# Designing a nanobody against a DUF3718 protein

The target is a DUF3718 domain-containing protein from Limnobaculum, and the sequence used may be just one domain of it. The binding site lies mostly on β-strands, where hydrophobic and aromatic side chains sit among charged ones. The binder is a 117-residue nanobody. None of these designs has been made or assayed, so all structures and binding effects are predictions.

Target sequence: MRAMKIFLMLGALSCSAGAMATSVEQSCLDYGKKMMKNNPDMVALLKQAKIDSSSVIIERFEGKVGKQPVSTEVTAKINSAQEKLGAIFCLVNNDSPLYFHYFSVEE

Starting nanobody: QVQLQESGGGLVQAGGSLRLSCAASGSISSISLVGWYRQAPGKQRELVAVIAGGVEIYADSVKGRFTISRDNAKNTVYLQMDSLRPEDTAVYYCNALDRTDDFTFYWGQGTQVTVSS

The predicted pose of the binder on its target:
Amino acid sequence: MRAMKIFLMLGALSCSAGAMATSVEQSCLDYGKKMMKNNPDMVALLKQAKIDSSSVIIERFEGKVGKQPVSTEVTAKINSAQEKLGAIFCLVNNDSPLYFHYFSVEE
Amino acid sequence: QVQLQESGGGLVQAGGSLRLSCAASGSISSISLVGWYRQAPGKQRELVAVIAGGVEIYADSVKGRFTISRDNAKNTVYLQMDSLRPEDTAVYYCNALDRTDDFTFYWGQGTQVTVSS
Repeated sequence: MRAMKIFLMLGALSCSAGAMATSVEQSCLDYGKKMMKNNPDMVALLKQAKIDSSSVIIERFEGKVGKQPVSTEVTAKINSAQEKLGAIFCLVNNDSPLYFHYFSVEE
Repeated sequence: QVQLQESGGGLVQAGGSLRLSCAASGSISSISLVGWYRQAPGKQRELVAVIAGGVEIYADSVKGRFTISRDNAKNTVYLQMDSLRPEDTAVYYCNALDRTDDFTFYWGQGTQVTVSS
């Protein structure tokens, strides 16, 4: 039990920024659906996916995807209502995902 | 139960090289090794290199000097570190995904790399 770095920002939001505020991990999953657009079975699978919020790991990464800087690595487990689906890996510039990989049960 | 074992750390002079290894013990057929991280004293841990989806990705501070690789037959991930600098001094950790244990991410215990000037 060594993965102890799951910190969610628990803010008292008094809330009504009616914006499209999406957690970074959800932004990663949404980006993954977009990147998989040419694989309809994968898109359908990822559309069922819910992020296990307690599994989210966020680490510092100072690098690039192409010429664009990234500052953050995000990993999380994903599940459907019926089964565990695997995990996602994502590299992010501020709140903008730029790289996505899905680890399936069979990978 | 899976345990990750890093090896290959040590003391080296600036400009030297080291090769780090990370291997899983236990049921290794279910492990997907992800990459290498480091933590220097007083600093936040950071990703150094990862293989994801067959693509190698490096932090800017190590690109061109470090090479990540994987030996699938041995289920082992390596970090070849060349042209080492004092600022590479840190504890280096590998991280792995265990697909049979509810996709749990595991960390190794770390191996110290110290680069003297």

Residues are numbered sequentially along each chain, not by an antibody scheme. At the start, the nanobody's framework meets target residues 59 to 64 and Glu73. CDR2 covers target Phe61, Phe89, Leu91, Tyr99 and His101, while CDR3 reaches target Lys77, Lys84 and Phe103. Every substitution is made in the binder and judged against the working design, the best one so far.

## Design 1

Upon Ser32Asp in CDR1 with Leu97Val and Asp102Thr in CDR3, the complex is predicted to form far less readily. No reliable binding arrangement emerges. Originally, binder Ser32 grazes target Phe103, Leu97 rests against that ring, and Asp102 forms salt bridges with target Lys77 and Lys84. Threonine cannot supply that charge and valine has less reach, but the three effects cannot be separated.

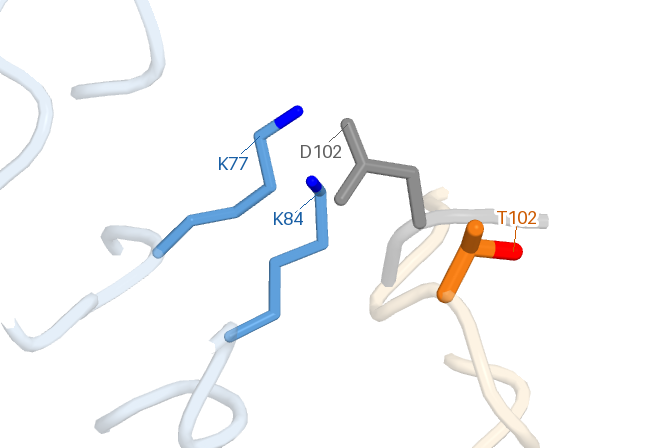
Asp102Thr overlaid on the earlier pose near target Lys77 and Lys84, with the old side chain gray, the new one orange and target residues blue. Dashes in these pictures mark polar contacts in a single prediction; the description keeps to bonds found in a majority of the models.

## Design 2

The predicted affinity with Val50Ile and Leu97Val falls far below that of the working design. Binder Val50, in CDR2, normally contacts target Phe89, and Leu97 contacts target Phe103; the variant cannot be placed with confidence. Both failures so far share Leu97Val, suggesting that a short, β-branched side chain suits this position poorly, although it is never tested alone.

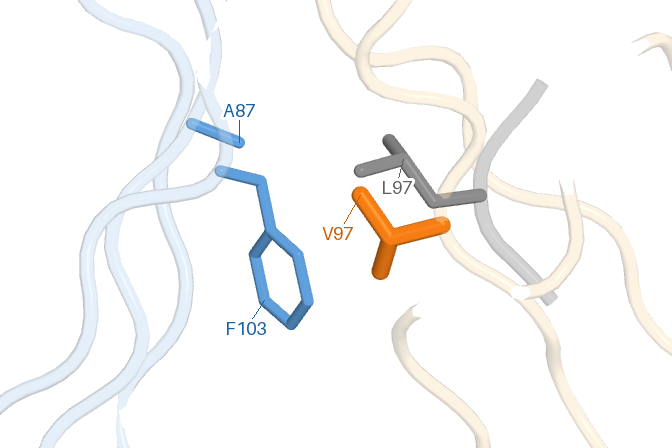
Leu97Val overlaid on the earlier pose beside target Ala87 and Phe103.

## Design 3

Following Asp101Arg in CDR3, the modelled complex shows impaired binding. Binder Asp101 has no persistent contact to lose, and the variant's placement is uncertain. The charge reversal may be unwelcome near target Lys84, but the contacts do not explain the result.

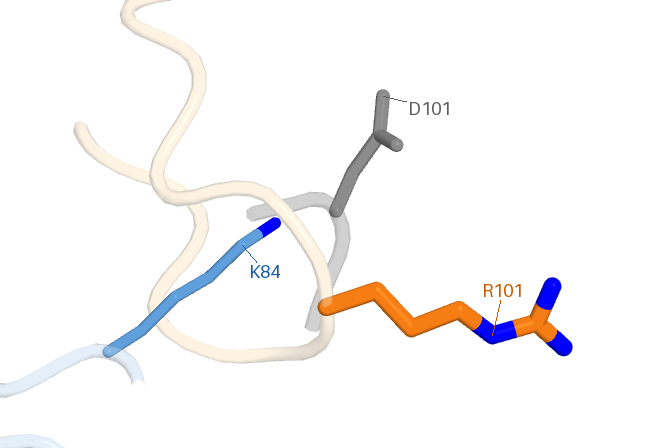
Asp101Arg near target Lys84.

## Design 4

Upon Ala52Val and Gly53Asp in CDR2, the complex is predicted to form more readily. Binder Val52 keeps alanine's contacts with target Phe89 and His101 and also reaches target Phe103, though the backbone hydrogen bond to target Tyr99 disappears. Binder Asp53 lies against target His101, which glycine only brushed. Fuller coverage of this aromatic patch is a plausible reason, with neither substitution isolated. Both enter the working design.

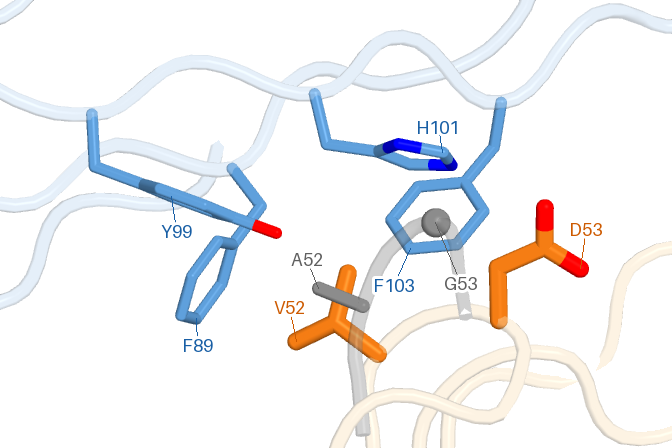
Ala52Val and Gly53Asp with target Phe89, Tyr99, His101 and Phe103.

## Design 5

With Ser32Gly, Asp53Arg and Phe103Asp, computed affinity declines sharply. No dependable pose remains. In the working design, binder Ser32 contacts target Phe103, Asp53 contacts target His101, and the binder's own Phe103 spreads across target Lys77, Gly86, Ala87 and residues 103 to 105. Putting a carboxylate on that partly nonpolar surface could be costly, as could the other two changes.

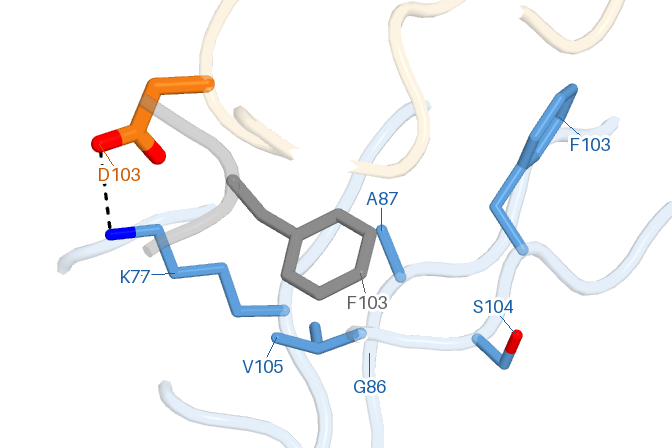
Binder Phe103Asp with target Lys77, Gly86, Ala87, Phe103, Ser104 and Val105.

## Design 6

Following Phe103Val alone, the complex shows improved predicted binding. Valine covers less of the target than the ring did, retaining Lys77 and Gly86, but its backbone now hydrogen-bonds to target Lys77. Binder Leu97 gains target Ala87, Arg99 gains target Phe103, and Ser30 hydrogen-bonds to target Glu106, while Asp102 loses its salt bridge to target Lys77. The smaller side chain seems to let neighboring residues settle closer. Val103 is carried forward.

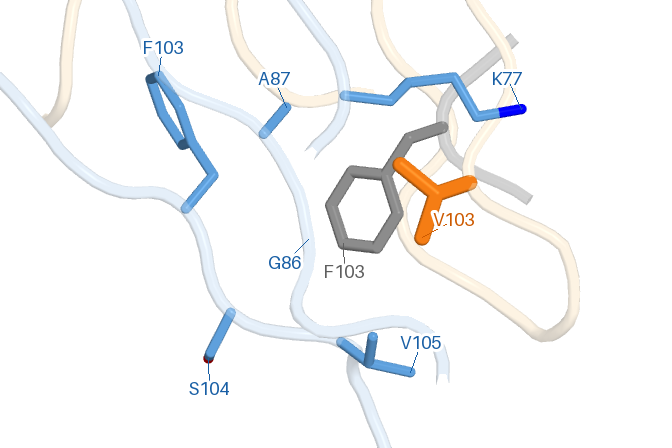
Binder Phe103Val with target Lys77, Gly86, Ala87, Phe103, Ser104 and Val105.

## Design 7

Upon Leu97Met, Asp98Arg and Thr100Gly, all in CDR3, the complex is expected to form much less readily. Binder Met97 keeps target Phe103 but loses Ala87. Position 98 makes no lasting contact either way, and position 100 gives up a marginal one with target Glu106. Binder Arg99, between them, loses its backbone hydrogen bond to that glutamate, suggesting a disturbed loop conformation.

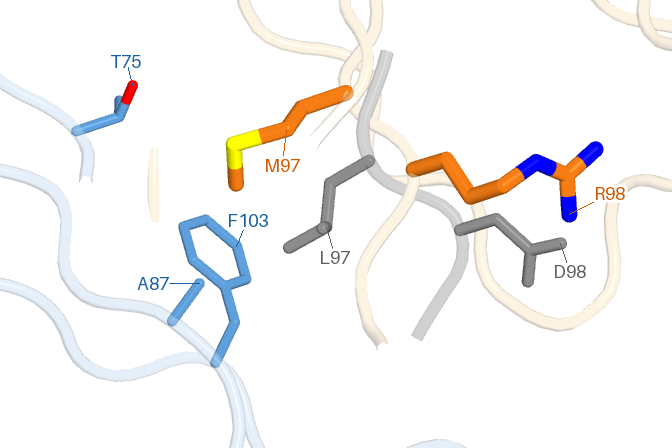
Leu97Met and Asp98Arg with target Thr75, Ala87 and Phe103.

## Design 8

Predicted affinity with Leu97Met alone stays about level with the working design. Methionine again touches target Phe103 without Ala87. Nearby contacts are traded: binder Asp102, for example, recovers its salt bridge to target Lys77, while Val52 loses target Phe103. A flexible hydrophobic side chain appears acceptable here, which points to Asp98Arg, Thr100Gly or the combination as the trouble in design 7. Leu97 stays.

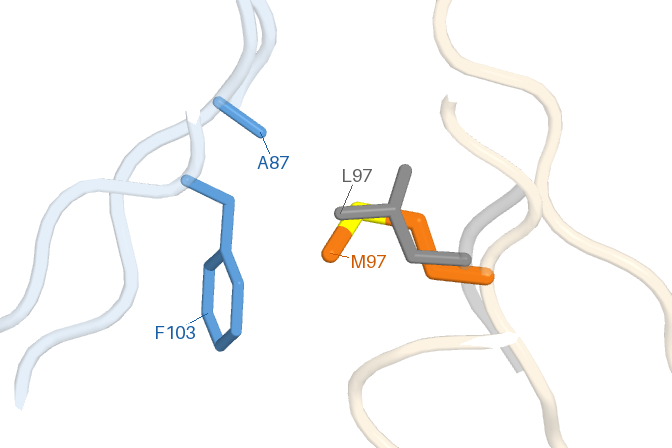
Leu97Met beside target Ala87 and Phe103.

## Design 9

Following Leu33Val, Asp53Trp and Leu97Met, predicted binding is severely impaired. The variant has no trustworthy pose. Binder Leu33, in CDR1, ordinarily spans target Phe89 and Phe103, and Asp53 sits against target His101. Since Leu97Met is neutral alone, the likelier causes are valine falling short of the rings, tryptophan crowding the histidine, or both.

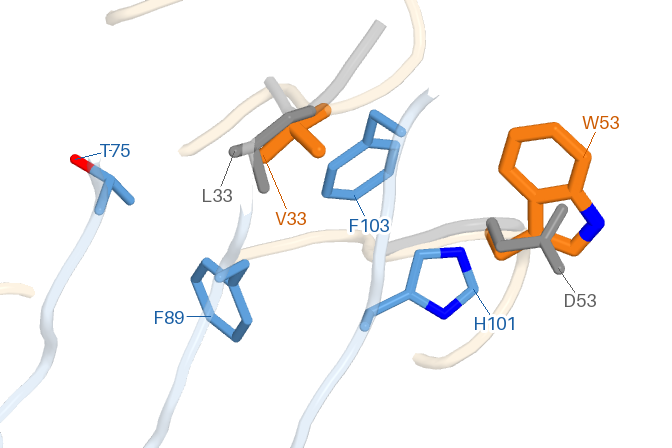
Asp53Trp and Leu33Val with target Thr75, Phe89, His101 and Phe103.

## Design 10

Upon Leu33Thr, Asp101Arg and Asp102Thr, the modelled complex forms less readily. Shorter and more polar than leucine, binder Thr33 loses both target Phe89 and Phe103. Binder Thr102 only skims target Lys84, where aspartate made firmer contact, and position 101 exchanges a faint contact with that lysine for one with target Val105. The lost aromatic packing is a likely contributor.

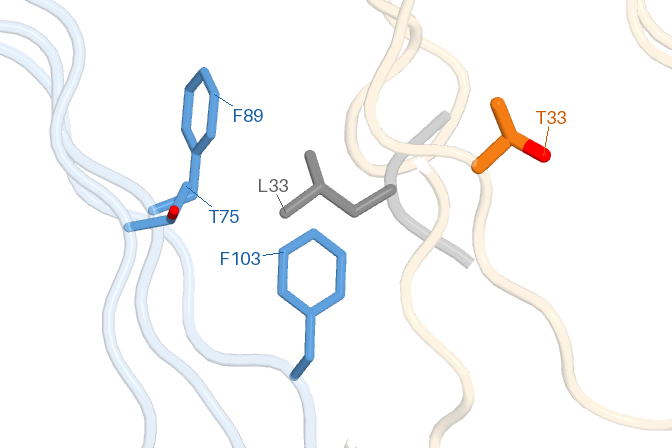
Leu33Thr with target Thr75, Phe89 and Phe103.

## Design 11

With Ser32Asp, Ile57Phe and Asp101Arg, predicted affinity improves on the working design. Binder Phe57, in CDR2, meets the same target residues as isoleucine, Phe61, Leu91 and Tyr99, and its ring may fill the space among them better. Binder Asp32 stays against target Phe103, while Arg101 lightly touches target Lys84, Val105 and Glu106.

All three are carried forward, and none can be credited separately. Asp101Arg alone was unfavorable in design 3, so either its effect depends on context or its partners outweigh it.

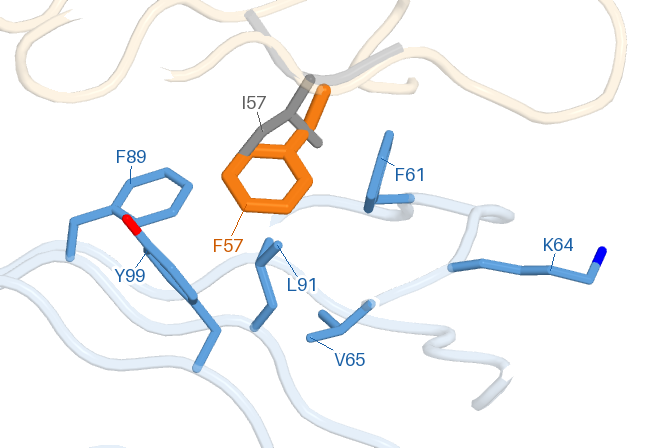
Binder Ile57Phe with target Phe61, Lys64, Val65, Phe89, Leu91 and Tyr99.

## Design 12

Following Ser29Ile in CDR1, predicted binding is essentially unchanged. Serine's hydrogen bond to target Glu106 is lost, and isoleucine finds no regular partner. That bond apparently contributes little, perhaps because water can replace it. The working design keeps Ser29.

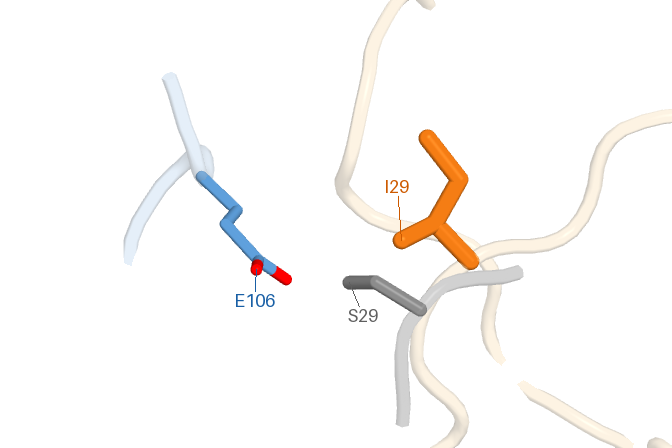
Ser29Ile near target Glu106.

## Design 13

Upon Asp32Leu, Val52Thr and Arg99Phe, the complex is predicted to form far less readily. Binder Leu32 still contacts target Phe103, and Thr52 replaces packing against target Tyr99 with a hydrogen bond. The largest change is at binder position 99. Arginine hydrogen-bonds to target Ser104 and holds Glu106 through both a salt bridge and a backbone hydrogen bond. Phenylalanine loses all of these, lying instead on target Gly86 and residues 103 to 105. The added hydrophobic contact may not repay the lost bonds, though the other substitutions could also matter.

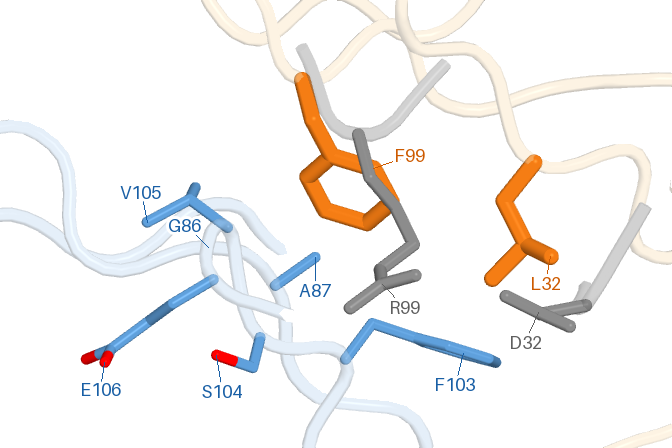
Arg99Phe and Asp32Leu with target Gly86, Ala87, Phe103, Ser104, Val105 and Glu106.

## Design 14

Computed affinity with Val34Ala, Leu97Met and Arg99Gln shows no real departure from the working design. Binder position 34 stays clear of the target, and Met97 again keeps only target Phe103. Binder Gln99 loses the salt bridge but preserves hydrogen bonds to the backbones of target Ser104 and Glu106. Binder Arg101 adds a backbone bond to target Glu106, and Asp102 pairs with target Lys77. Positive charge at position 99 thus seems dispensable when these bonds are present. None of the substitutions is kept.

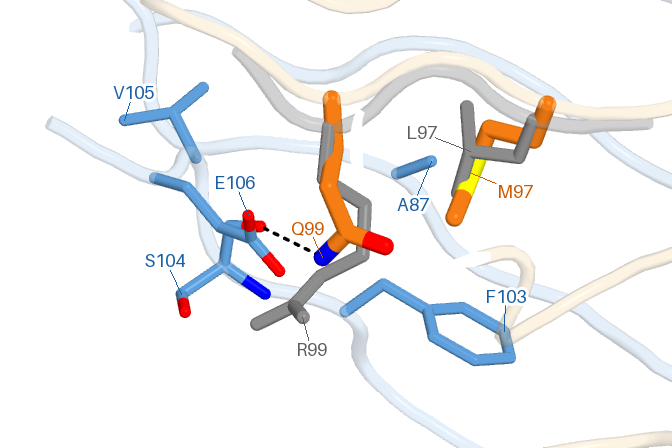
Arg99Gln and Leu97Met with target Ala87, Phe103, Ser104, Val105 and Glu106.

## Design 15

Following Phe57Val, the complex shows weaker predicted binding. Valine still touches target Phe61 and Leu91 but misses Tyr99, which both isoleucine and phenylalanine reach. Binder Gln44 also loses target Arg60. This single substitution suggests that position 57 needs enough bulk to span the hydrophobic patch, so Phe57 stays.

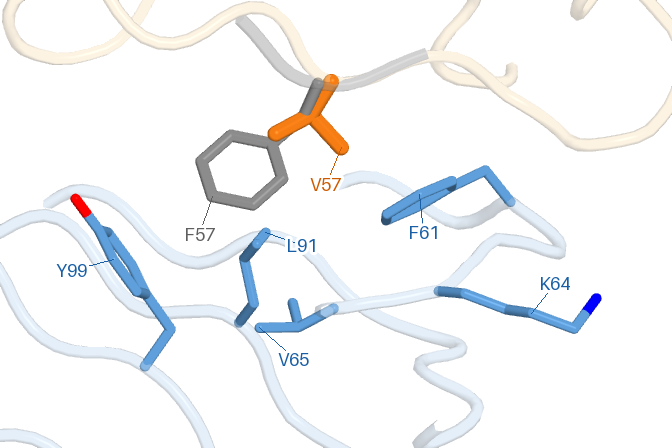
Phe57Val with target Phe61, Lys64, Val65, Leu91 and Tyr99.

## Design 16

Upon Asp32Leu, Val52Glu and Arg101Thr, the complex is expected to form much less readily. Binder Glu52 retains target His101 and Phe103 but loses Phe89 and Tyr99, and binder Leu33 and Val50 also come away from Phe89. A charge among these rings plausibly disrupts their packing. Binder Thr101 keeps only a faint contact with target Val105. Leu32 still meets target Phe103, but its presence in design 13 too leaves it under suspicion.

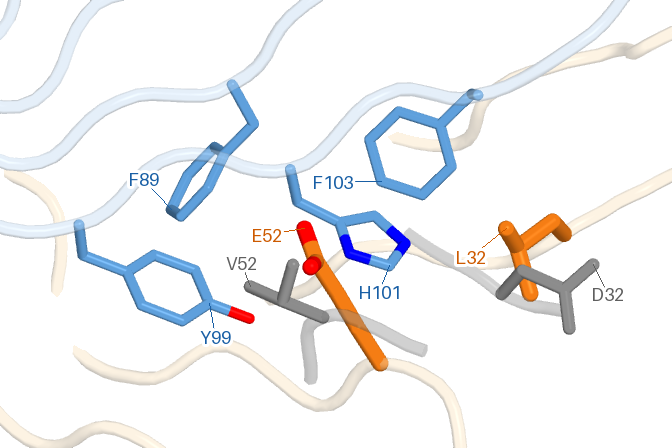
Val52Glu and Asp32Leu with target Phe89, Tyr99, His101 and Phe103.

## Design 17

With Leu33Lys, Val52Thr and Arg99Met, predicted affinity declines from that of the working design. Binder Lys33 keeps target Phe89 and Phe103 and adds a salt bridge to target Glu73, while Thr52 loses target Tyr99 and His101. Binder Met99 preserves the backbone bond to target Glu106, but loses the salt bridge and the hydrogen bonds to target Ser104. The new ion pair apparently fails to offset these losses and the cost of partly burying a lysine.

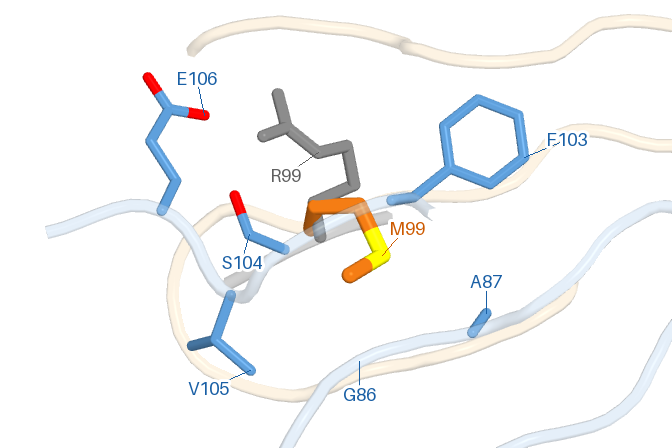
Arg99Met with target Gly86, Ala87, Phe103, Ser104, Val105 and Glu106.

## The final design and what the target favors

The best overall is design 11, which carries Ser32Asp, Ala52Val, Gly53Asp, Ile57Phe, Asp101Arg and Phe103Val. It is predicted to bind far better than the starting nanobody, with a confidently modelled interface.

Final nanobody: QVQLQESGGGLVQAGGSLRLSCAASGSISSIDLVGWYRQAPGKQRELVAVIVDGVEFYADSVKGRFTISRDNAKNTVYLQMDSLRPEDTAVYYCNALDRTRDVTFYWGQGTQVTVSS

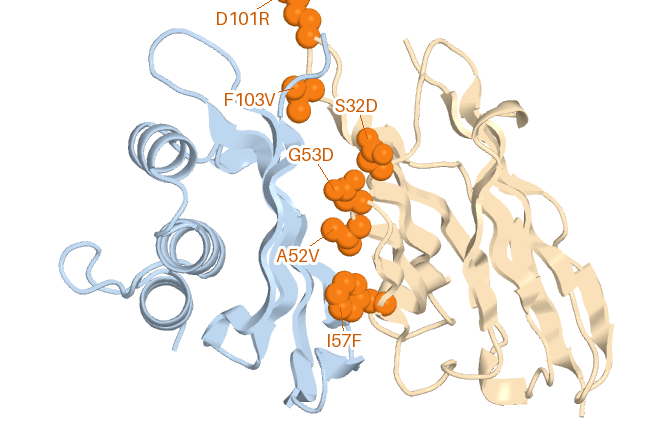
The final complex, with the target pale blue, the binder pale orange and side chains that differ from the start as orange spheres.

The predictions favor nonpolar coverage of the target's aromatic patch around Phe89, Tyr99, His101 and Phe103. Binder Leu33, Val50 and Val52 supply it, with leucine or methionine at position 97 and Asp53 alongside target His101. Binder position 57 is best served by a large hydrophobic side chain spanning target Phe61, Leu91 and Tyr99. At binder position 103, compact valine is preferred to phenylalanine.

Around this core, the models favor arginine or glutamine at binder position 99, hydrogen-bonded to target Ser104 and Glu106, and retain Asp102 near target Lys77 and Lys84. Binder framework residues 37, 44 to 47 and 60 also hold the target, but are never varied.

The clearest change to avoid is shrinking binder position 57 to valine. Evidence from combined substitutions also argues against polar or charged residues at 52, shorter or charged ones at 33, valine at 97, leucine at 32, bulky ones at 53, hydrophobic ones at 99, aspartate at 103, and changes that loosen CDR3's backbone bonding to target Glu106.